Reshaping a nanobody against MIX23

The starting design is a nanobody of 118 residues that lies against a largely helical surface of the protein MIX23 from Endopterygota. Its CDR2 loop rests on the helices, while CDR1, CDR3 and part of the framework gather around a neighbouring target loop. All structures here, and every verdict on whether binding rises, falls or holds, come from computation rather than measurement.

Target sequence: MMICPDFLEFQDNLKKMRILDDKIVYALNTSIPTESFKNKVDATSACQDLHAQIQKGHTERESVIKNCILATAESVKNLKAAKEANPNDFEILKNLKAEQKKLRLLQTEISVEEVIREKTNKLFTEKCRSYFKPDTL

Starting nanobody sequence: QVQLQESGGGLVQAGGSLRLSCAGSGRTSSIHQMAWFRQAPGKEREFVSSIILKVDLTVYRDSVKGRFTIARDNAANAVYLQMNSLKPEDTAVYYCAARLRGERDGYWGQGTQVTVSS

A model of the two together, with the target as the first chain:
């Protein structure tokens, strides 16, 4: 079960996970497949493995983002209820505002993630379509 | 120009392990990608694994994934292939290959024999 850390820790973790796409984009642009070694089976094997790495990485990141959004949304719901029960409690208001900000920032990360995934998948398809046609592309 | 020399081959029983090394000389600072290939008697040379050095991205043929690991030596422009859980079908001459930045053709070593007995 994934725990949703504070936003800065979450953002740092997500940034580290996104390095995978940078590496794959670099590989696709410079060395994919192993055409320089003149073996068609090599290109198919390389594209198959890269596709698996892409799918695993994108699935893991999607799960991390969605779980944090769900946890933060639940926290916001609970704080709204606490505010109704104690409308003059400054600490509840402060915590509600912080969690609402965290939720907006997490939703922005969904949009960033979609752009990154689209870029990686588009380049993968461009470079690997003649060697490998996976079910999910 | 780059010269590549493999080492570490030998005879091992099934289930055993070997580590192959590939040492480069010459224009090794220009090496962009290194790879291992293998060729069994009567068969075509086949891709085993590769690494893109700048980003440390590794690729494996499906039949060796989880059993073999390619990595570079931190102290040299060299790579190794750790081969675990070896099977008789892994028996082959293993070749190291390198591709230099900006070049499409690769450089090849002379190969090292790996024999896995059942």

Residues are numbered sequentially along each chain, without an antibody numbering scheme. The binder's I52, K54, V55 and L57 cover the target helix bearing K23, I24, Y26 and A27. Binder residues 58 to 60 run along another helix, near target A46, D49, L50 and Q53. The target loop presents F37 to the binder's Q33, A35, A97, R99, W108 and its own F37. Mutations always refer to the binder, and each round builds on, and is compared with, the best design so far.

The first round tries Q33->R/R104->K/G106->A, and predicted binding drops sharply. Binder Q33 originally lies against target F37, R104 forms a salt bridge with target E35, and G106 only grazes the loop. The variant cannot be placed reliably, so there are no new contacts to inspect and no single mutation to blame.

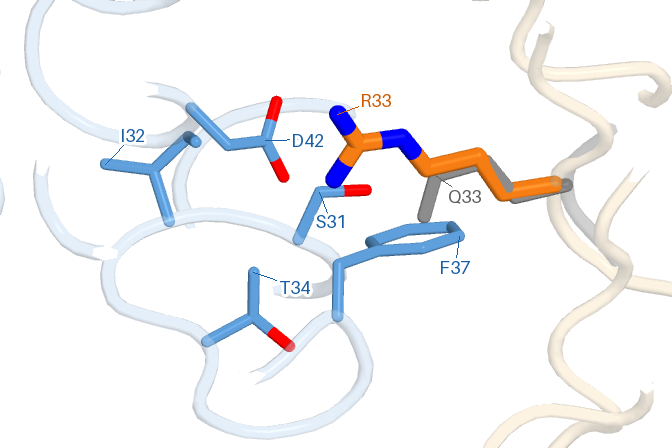
Q33->R near target S31, T34 and F37, with the old side chain gray, the new one orange and target residues blue. These views use one predicted model apiece and draw its polar contacts as dashes; the text follows the consensus of the predictions, so the two can differ.

If the binder undergoes D56->W/T58->S/R104->H, the complex is expected to form less readily. Binder D56 is marginal to the interface, and T58 bonds to target Q53 through its backbone. Histidine, shorter than arginine and mostly uncharged, may forfeit the salt bridge to target E35, but the variant's position is too uncertain to confirm this.

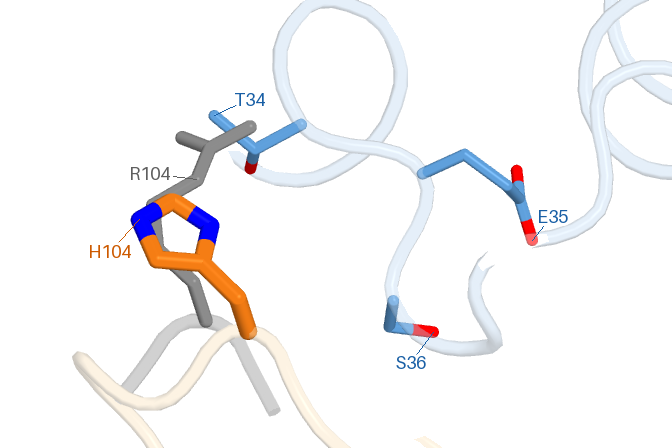
R104->H beside target T34, E35 and S36.

The R99->H mutation greatly reduces predicted affinity. In CDR3, R99 lies against target F37 and hydrogen bonds to the backbone of target T30. With histidine, no dependable arrangement emerges. This lone change suggests that arginine's reach or charge matters here.

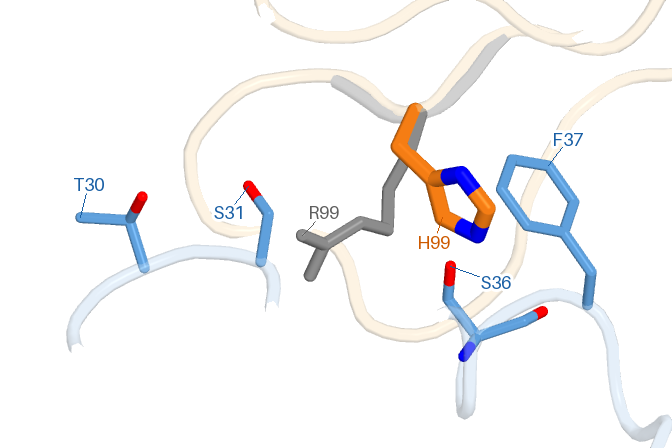
R99->H, overlaid on the earlier pose, with target T30, S31, S36 and F37.

Should the binder carry Q33->L/I52->D/G106->H, its modelled affinity falls steeply, and its placement becomes unclear. Binder I52 normally nestles against target Y26, A27 and S31. Putting a charge on that largely nonpolar patch is a plausible cost, although the other mutations, both near target F37, could contribute.

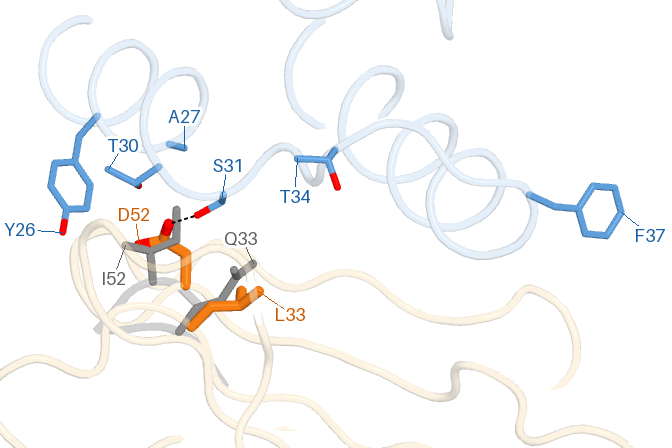
I52->D and Q33->L with target Y26, A27, S31 and F37.

Next the binder is changed by L57->F/T58->V/R99->K, and what follows is a severe predicted impairment, with no trustworthy geometry. Phenylalanine may crowd target K23 and I24, where binder L57 sits. Lysine keeps the charge of R99 but lacks its flat guanidinium group. The effects cannot be separated.

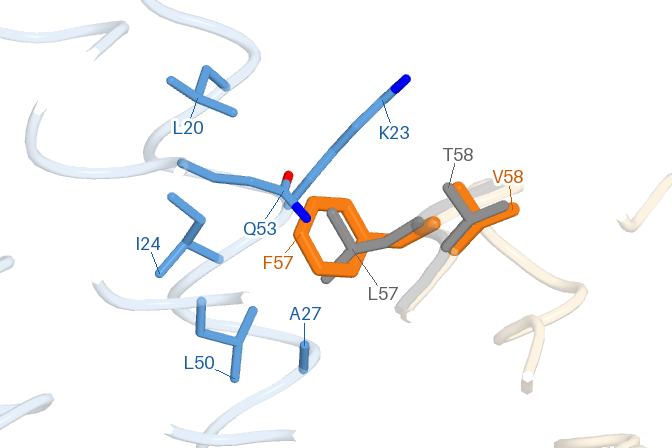
L57->F and T58->V with target K23, I24, L50 and Q53.

In silico, I52->P/K54->E/L57->F should lower affinity considerably. All of these CDR2 positions lean on the target helix running through K23 and Y26. Proline constrains the backbone and might distort the loop, but that remains a guess, since the variant finds no convincing seat. The starting design still stands.

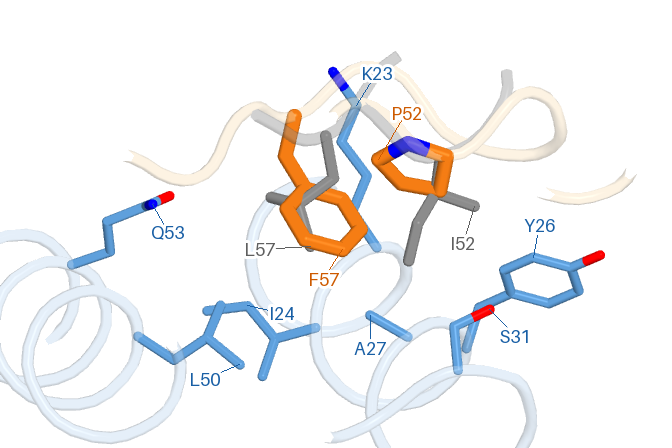
L57->F and I52->P, overlaid on the earlier pose, with target K23, I24, Y26 and A27.

The seventh round tries V59->I, and computed binding rises. Valine touches target A46, D49 and L50; isoleucine concentrates on the nonpolar A46 and L50, while binder I52 slips away from target S31. The extra carbon probably fills this hydrophobic spot better. This variant becomes the best design so far.

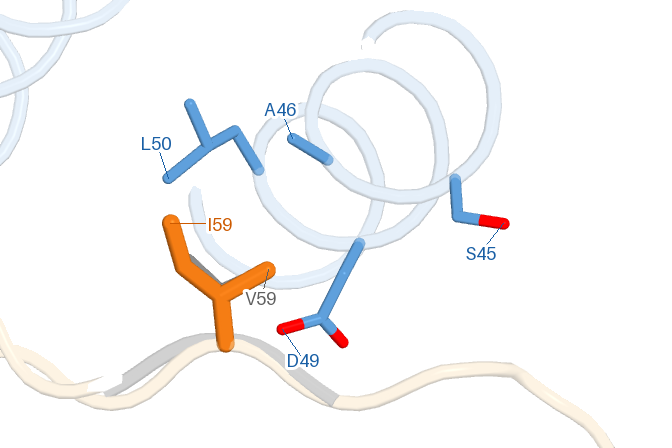
V59->I with target S45, A46, D49 and L50.

With L57->V/I59->S/R99->N, the complex is predicted to form about as readily, but the binder sits somewhere else. Its V57 now meets target N78 and L79, S59 hydrogen bonds to target N78 and the backbone of E74, and N99 bonds to the backbone of target P5. The tie therefore does not show that the original site tolerates these mutations. They are not kept.

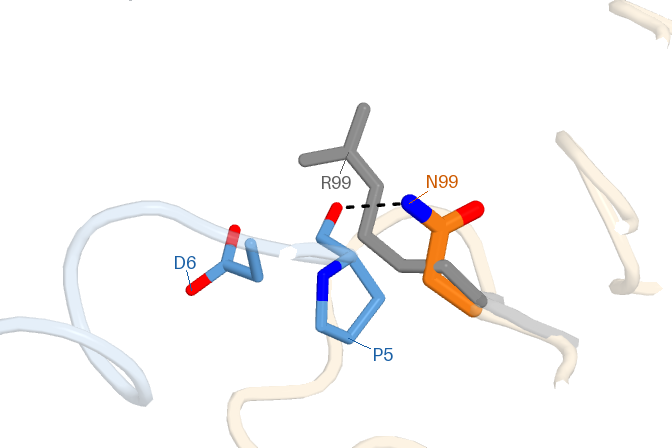
R99->N near target P5 and D6, with the old binder laid onto the new pose.

The H32->I/K54->M/R104->W combination reduces modelled affinity drastically and leaves the docking unresolved. Isoleucine cannot reproduce the hydrogen bond from binder H32 to target T30. Binder K54 rests on target Y26, and R104 by now only brushes the target loop. Trading all of these polar side chains for hydrophobic ones fares badly, though the individual costs are unknown.

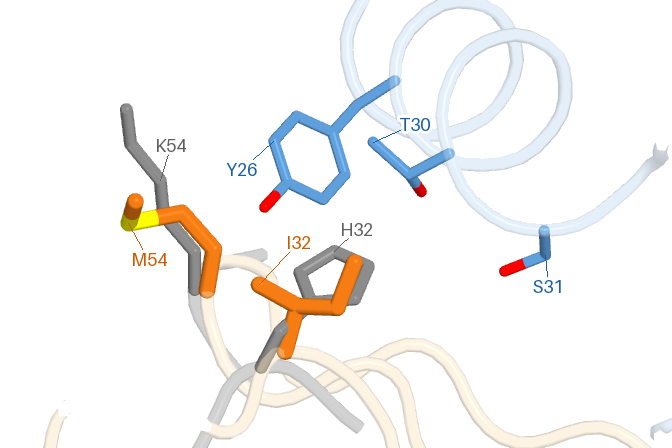
H32->I and K54->M with target Y26, T30 and S31.

Should the binder carry K54->D, its predicted affinity holds about steady. Aspartate still touches target Y26 and adds a hydrogen bond to it. Perhaps that bond only repays the cost of drawing a charged group out of water. The position accepts either charge, and K54 stays.

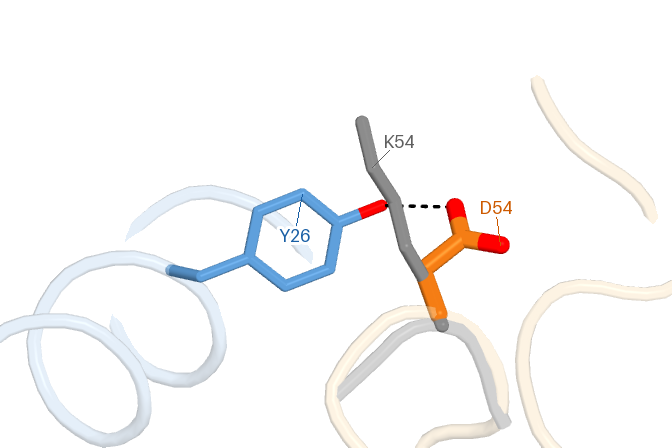
K54->D beside target Y26.

The binder is then changed by A97->Y, with no net effect expected on binding. Alanine touches target F37, whereas tyrosine makes no lasting target contact. Binder Q33, A35 and R99 also lose touch with that ring, while I52 regains target S31. The contacts do not explain why these losses cost so little, and the mutation is left behind.

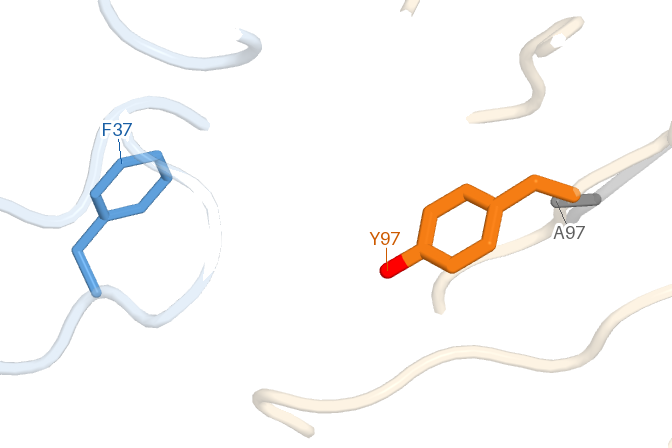
A97->Y beside target F37.

In silico, H32->Y/A35->L/T58->S should raise affinity. Binder Y32 stays against target T30 and hydrogen bonds to its backbone, though it gives up histidine's contact with target Y26. Binder S58 preserves the bond to target Q53, as suits an interaction made by the backbone. Meanwhile L35 and Q33 part from target F37, and R99 loses its bond to target T30. Nothing here clearly accounts for the gain, but the whole set enters the best design so far.

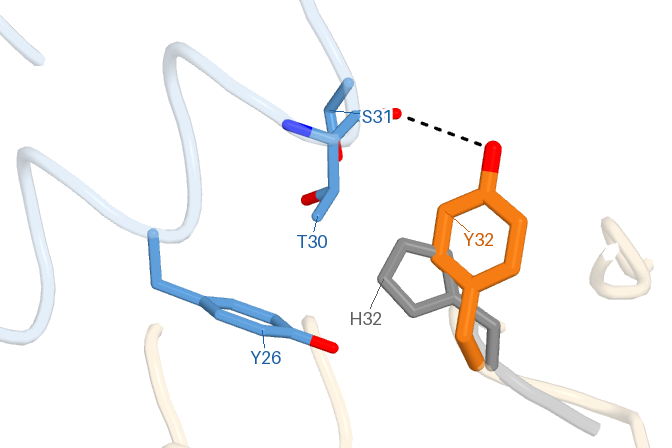
H32->Y with target Y26, T30 and S31.

The thirteenth round tries R104->K, and computed binding is essentially unchanged. Either side chain merely skims target S36, so swapping one positive residue for another at this edge probably disturbs little. The arginine is retained.

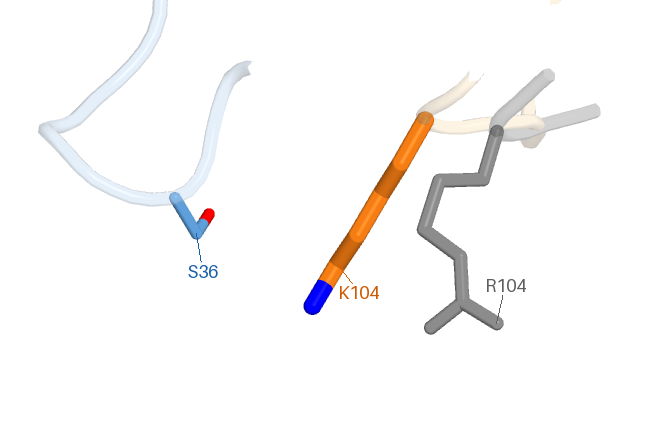
R104->K beside target S36.

If the binder undergoes Y32->D/Q33->E/R104->K, the complex is predicted to form more readily. Binder D32 leaves target T30 and hydrogen bonds to target Y26. Binder E33 keeps the bond that glutamine had come to make with target S31, and adds a salt bridge to target K38. The backbones of binder K104 and F47 bond to target S36 and D42 respectively, while F47 loses target S45. Since R104->K alone was neutral, the acidic pair is the likelier source of the gain, though neither member is tested separately. All three mutations are carried forward.

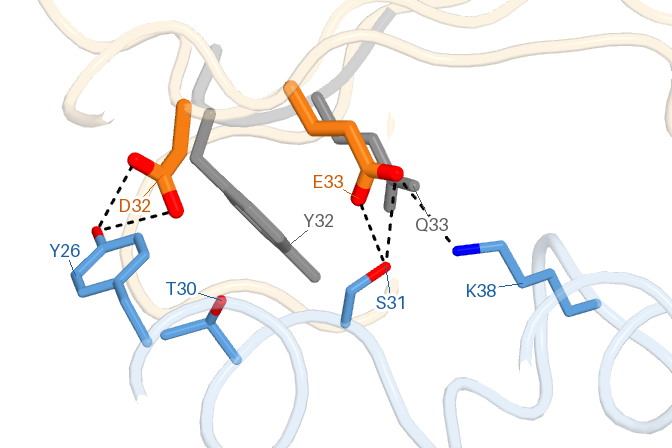
Y32->D and Q33->E with target Y26, T30, S31 and K38.

The I52->W/I59->P/G106->Y combination cuts predicted affinity heavily, and no credible complex results. Tryptophan may be too large for binder I52's place on target Y26 and A27. Proline could bend the stretch facing target D49 and L50, and tyrosine adds bulk near target F37. Any of these could be responsible.

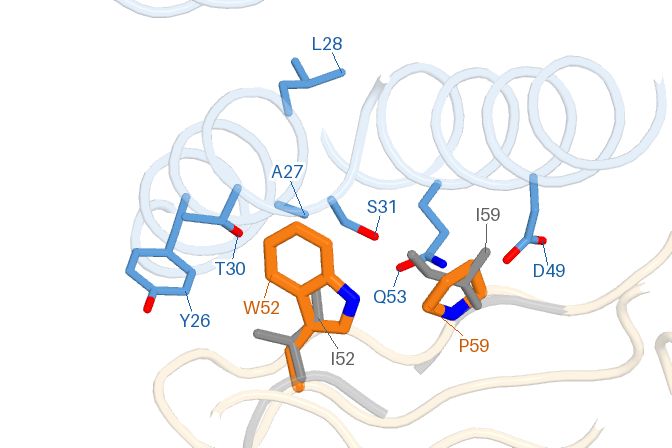
I52->W and I59->P, overlaid on the earlier pose, with target Y26, A27, D49 and Q53.

Should the binder carry I59->N, its expected affinity plunges, and it no longer settles reliably on the target. Binder I59 covers target A46, D49 and L50. Asparagine is similar in size but polar, which suggests that this site needs hydrophobic contact. That fits both the gain from V59->I and the relocation of the variant containing S59.

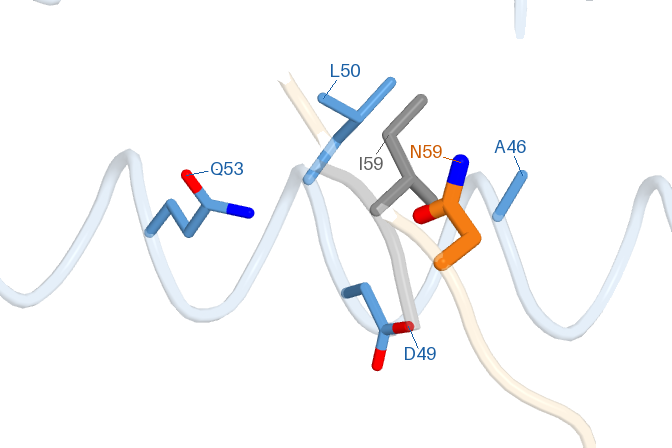
I59->N with target A46, D49, L50 and Q53.

The binder is changed by R99->L, and a large impairment of binding is predicted. Leucine still touches target F37, but binder D32 loses its hydrogen bond to target Y26. Nonpolar contact with the ring is evidently not enough. Arginine may help position the acidic CDR1 residues, though the contacts do not establish this.

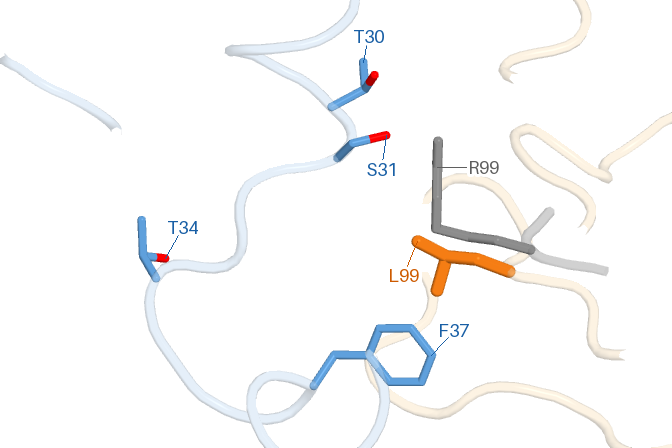
R99->L with target T30, S31, T34 and F37.

The best design overall comes from round fourteen and carries H32->D/Q33->E/A35->L/T58->S/V59->I/R104->K. Its predicted binding is far better than that of the start, and its interface is modelled with confidence.

Final nanobody sequence: QVQLQESGGGLVQAGGSLRLSCAGSGRTSSIDEMLWFRQAPGKEREFVSSIILKVDLSIYRDSVKGRFTIARDNAANAVYLQMNSLKPEDTAVYYCAARLRGEKDGYWGQGTQVTVSS

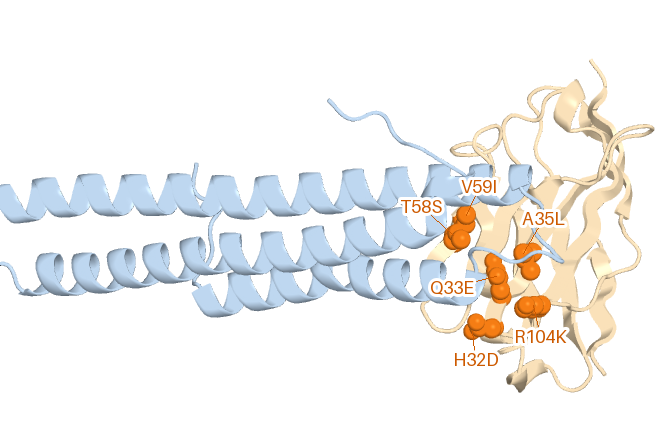
The final complex, with the target pale blue, the binder pale orange and the side chains that differ from the start as orange spheres.

For this target, the predictions favor hydrophobic cover on the helices. Binder position 59 does best with isoleucine against target A46 and L50. Binder I52, V55 and L57 remain over target K23, I24, Y26 and A27, although their individual importance is not isolated. Backbone hydrogen bonds from binder 58 and 60 to target Q53 and D49, and a salt bridge from binder K65 to that aspartate, complete this side.

Toward the target loop, the predictions favor acidic residues at binder 32 and 33, reaching target Y26, S31 and K38, and arginine at 99, which joins binder F37, A97 and W108 around target F37. There is more freedom at binder 54, which takes lysine or aspartate, and at 104, which takes arginine or lysine. The changes to avoid are a polar residue at 59 and replacement of R99. Proline, bulky aromatics in CDR2, aspartate at 52 and larger residues at 106 also deserve caution, though they appear only in combinations that fared poorly.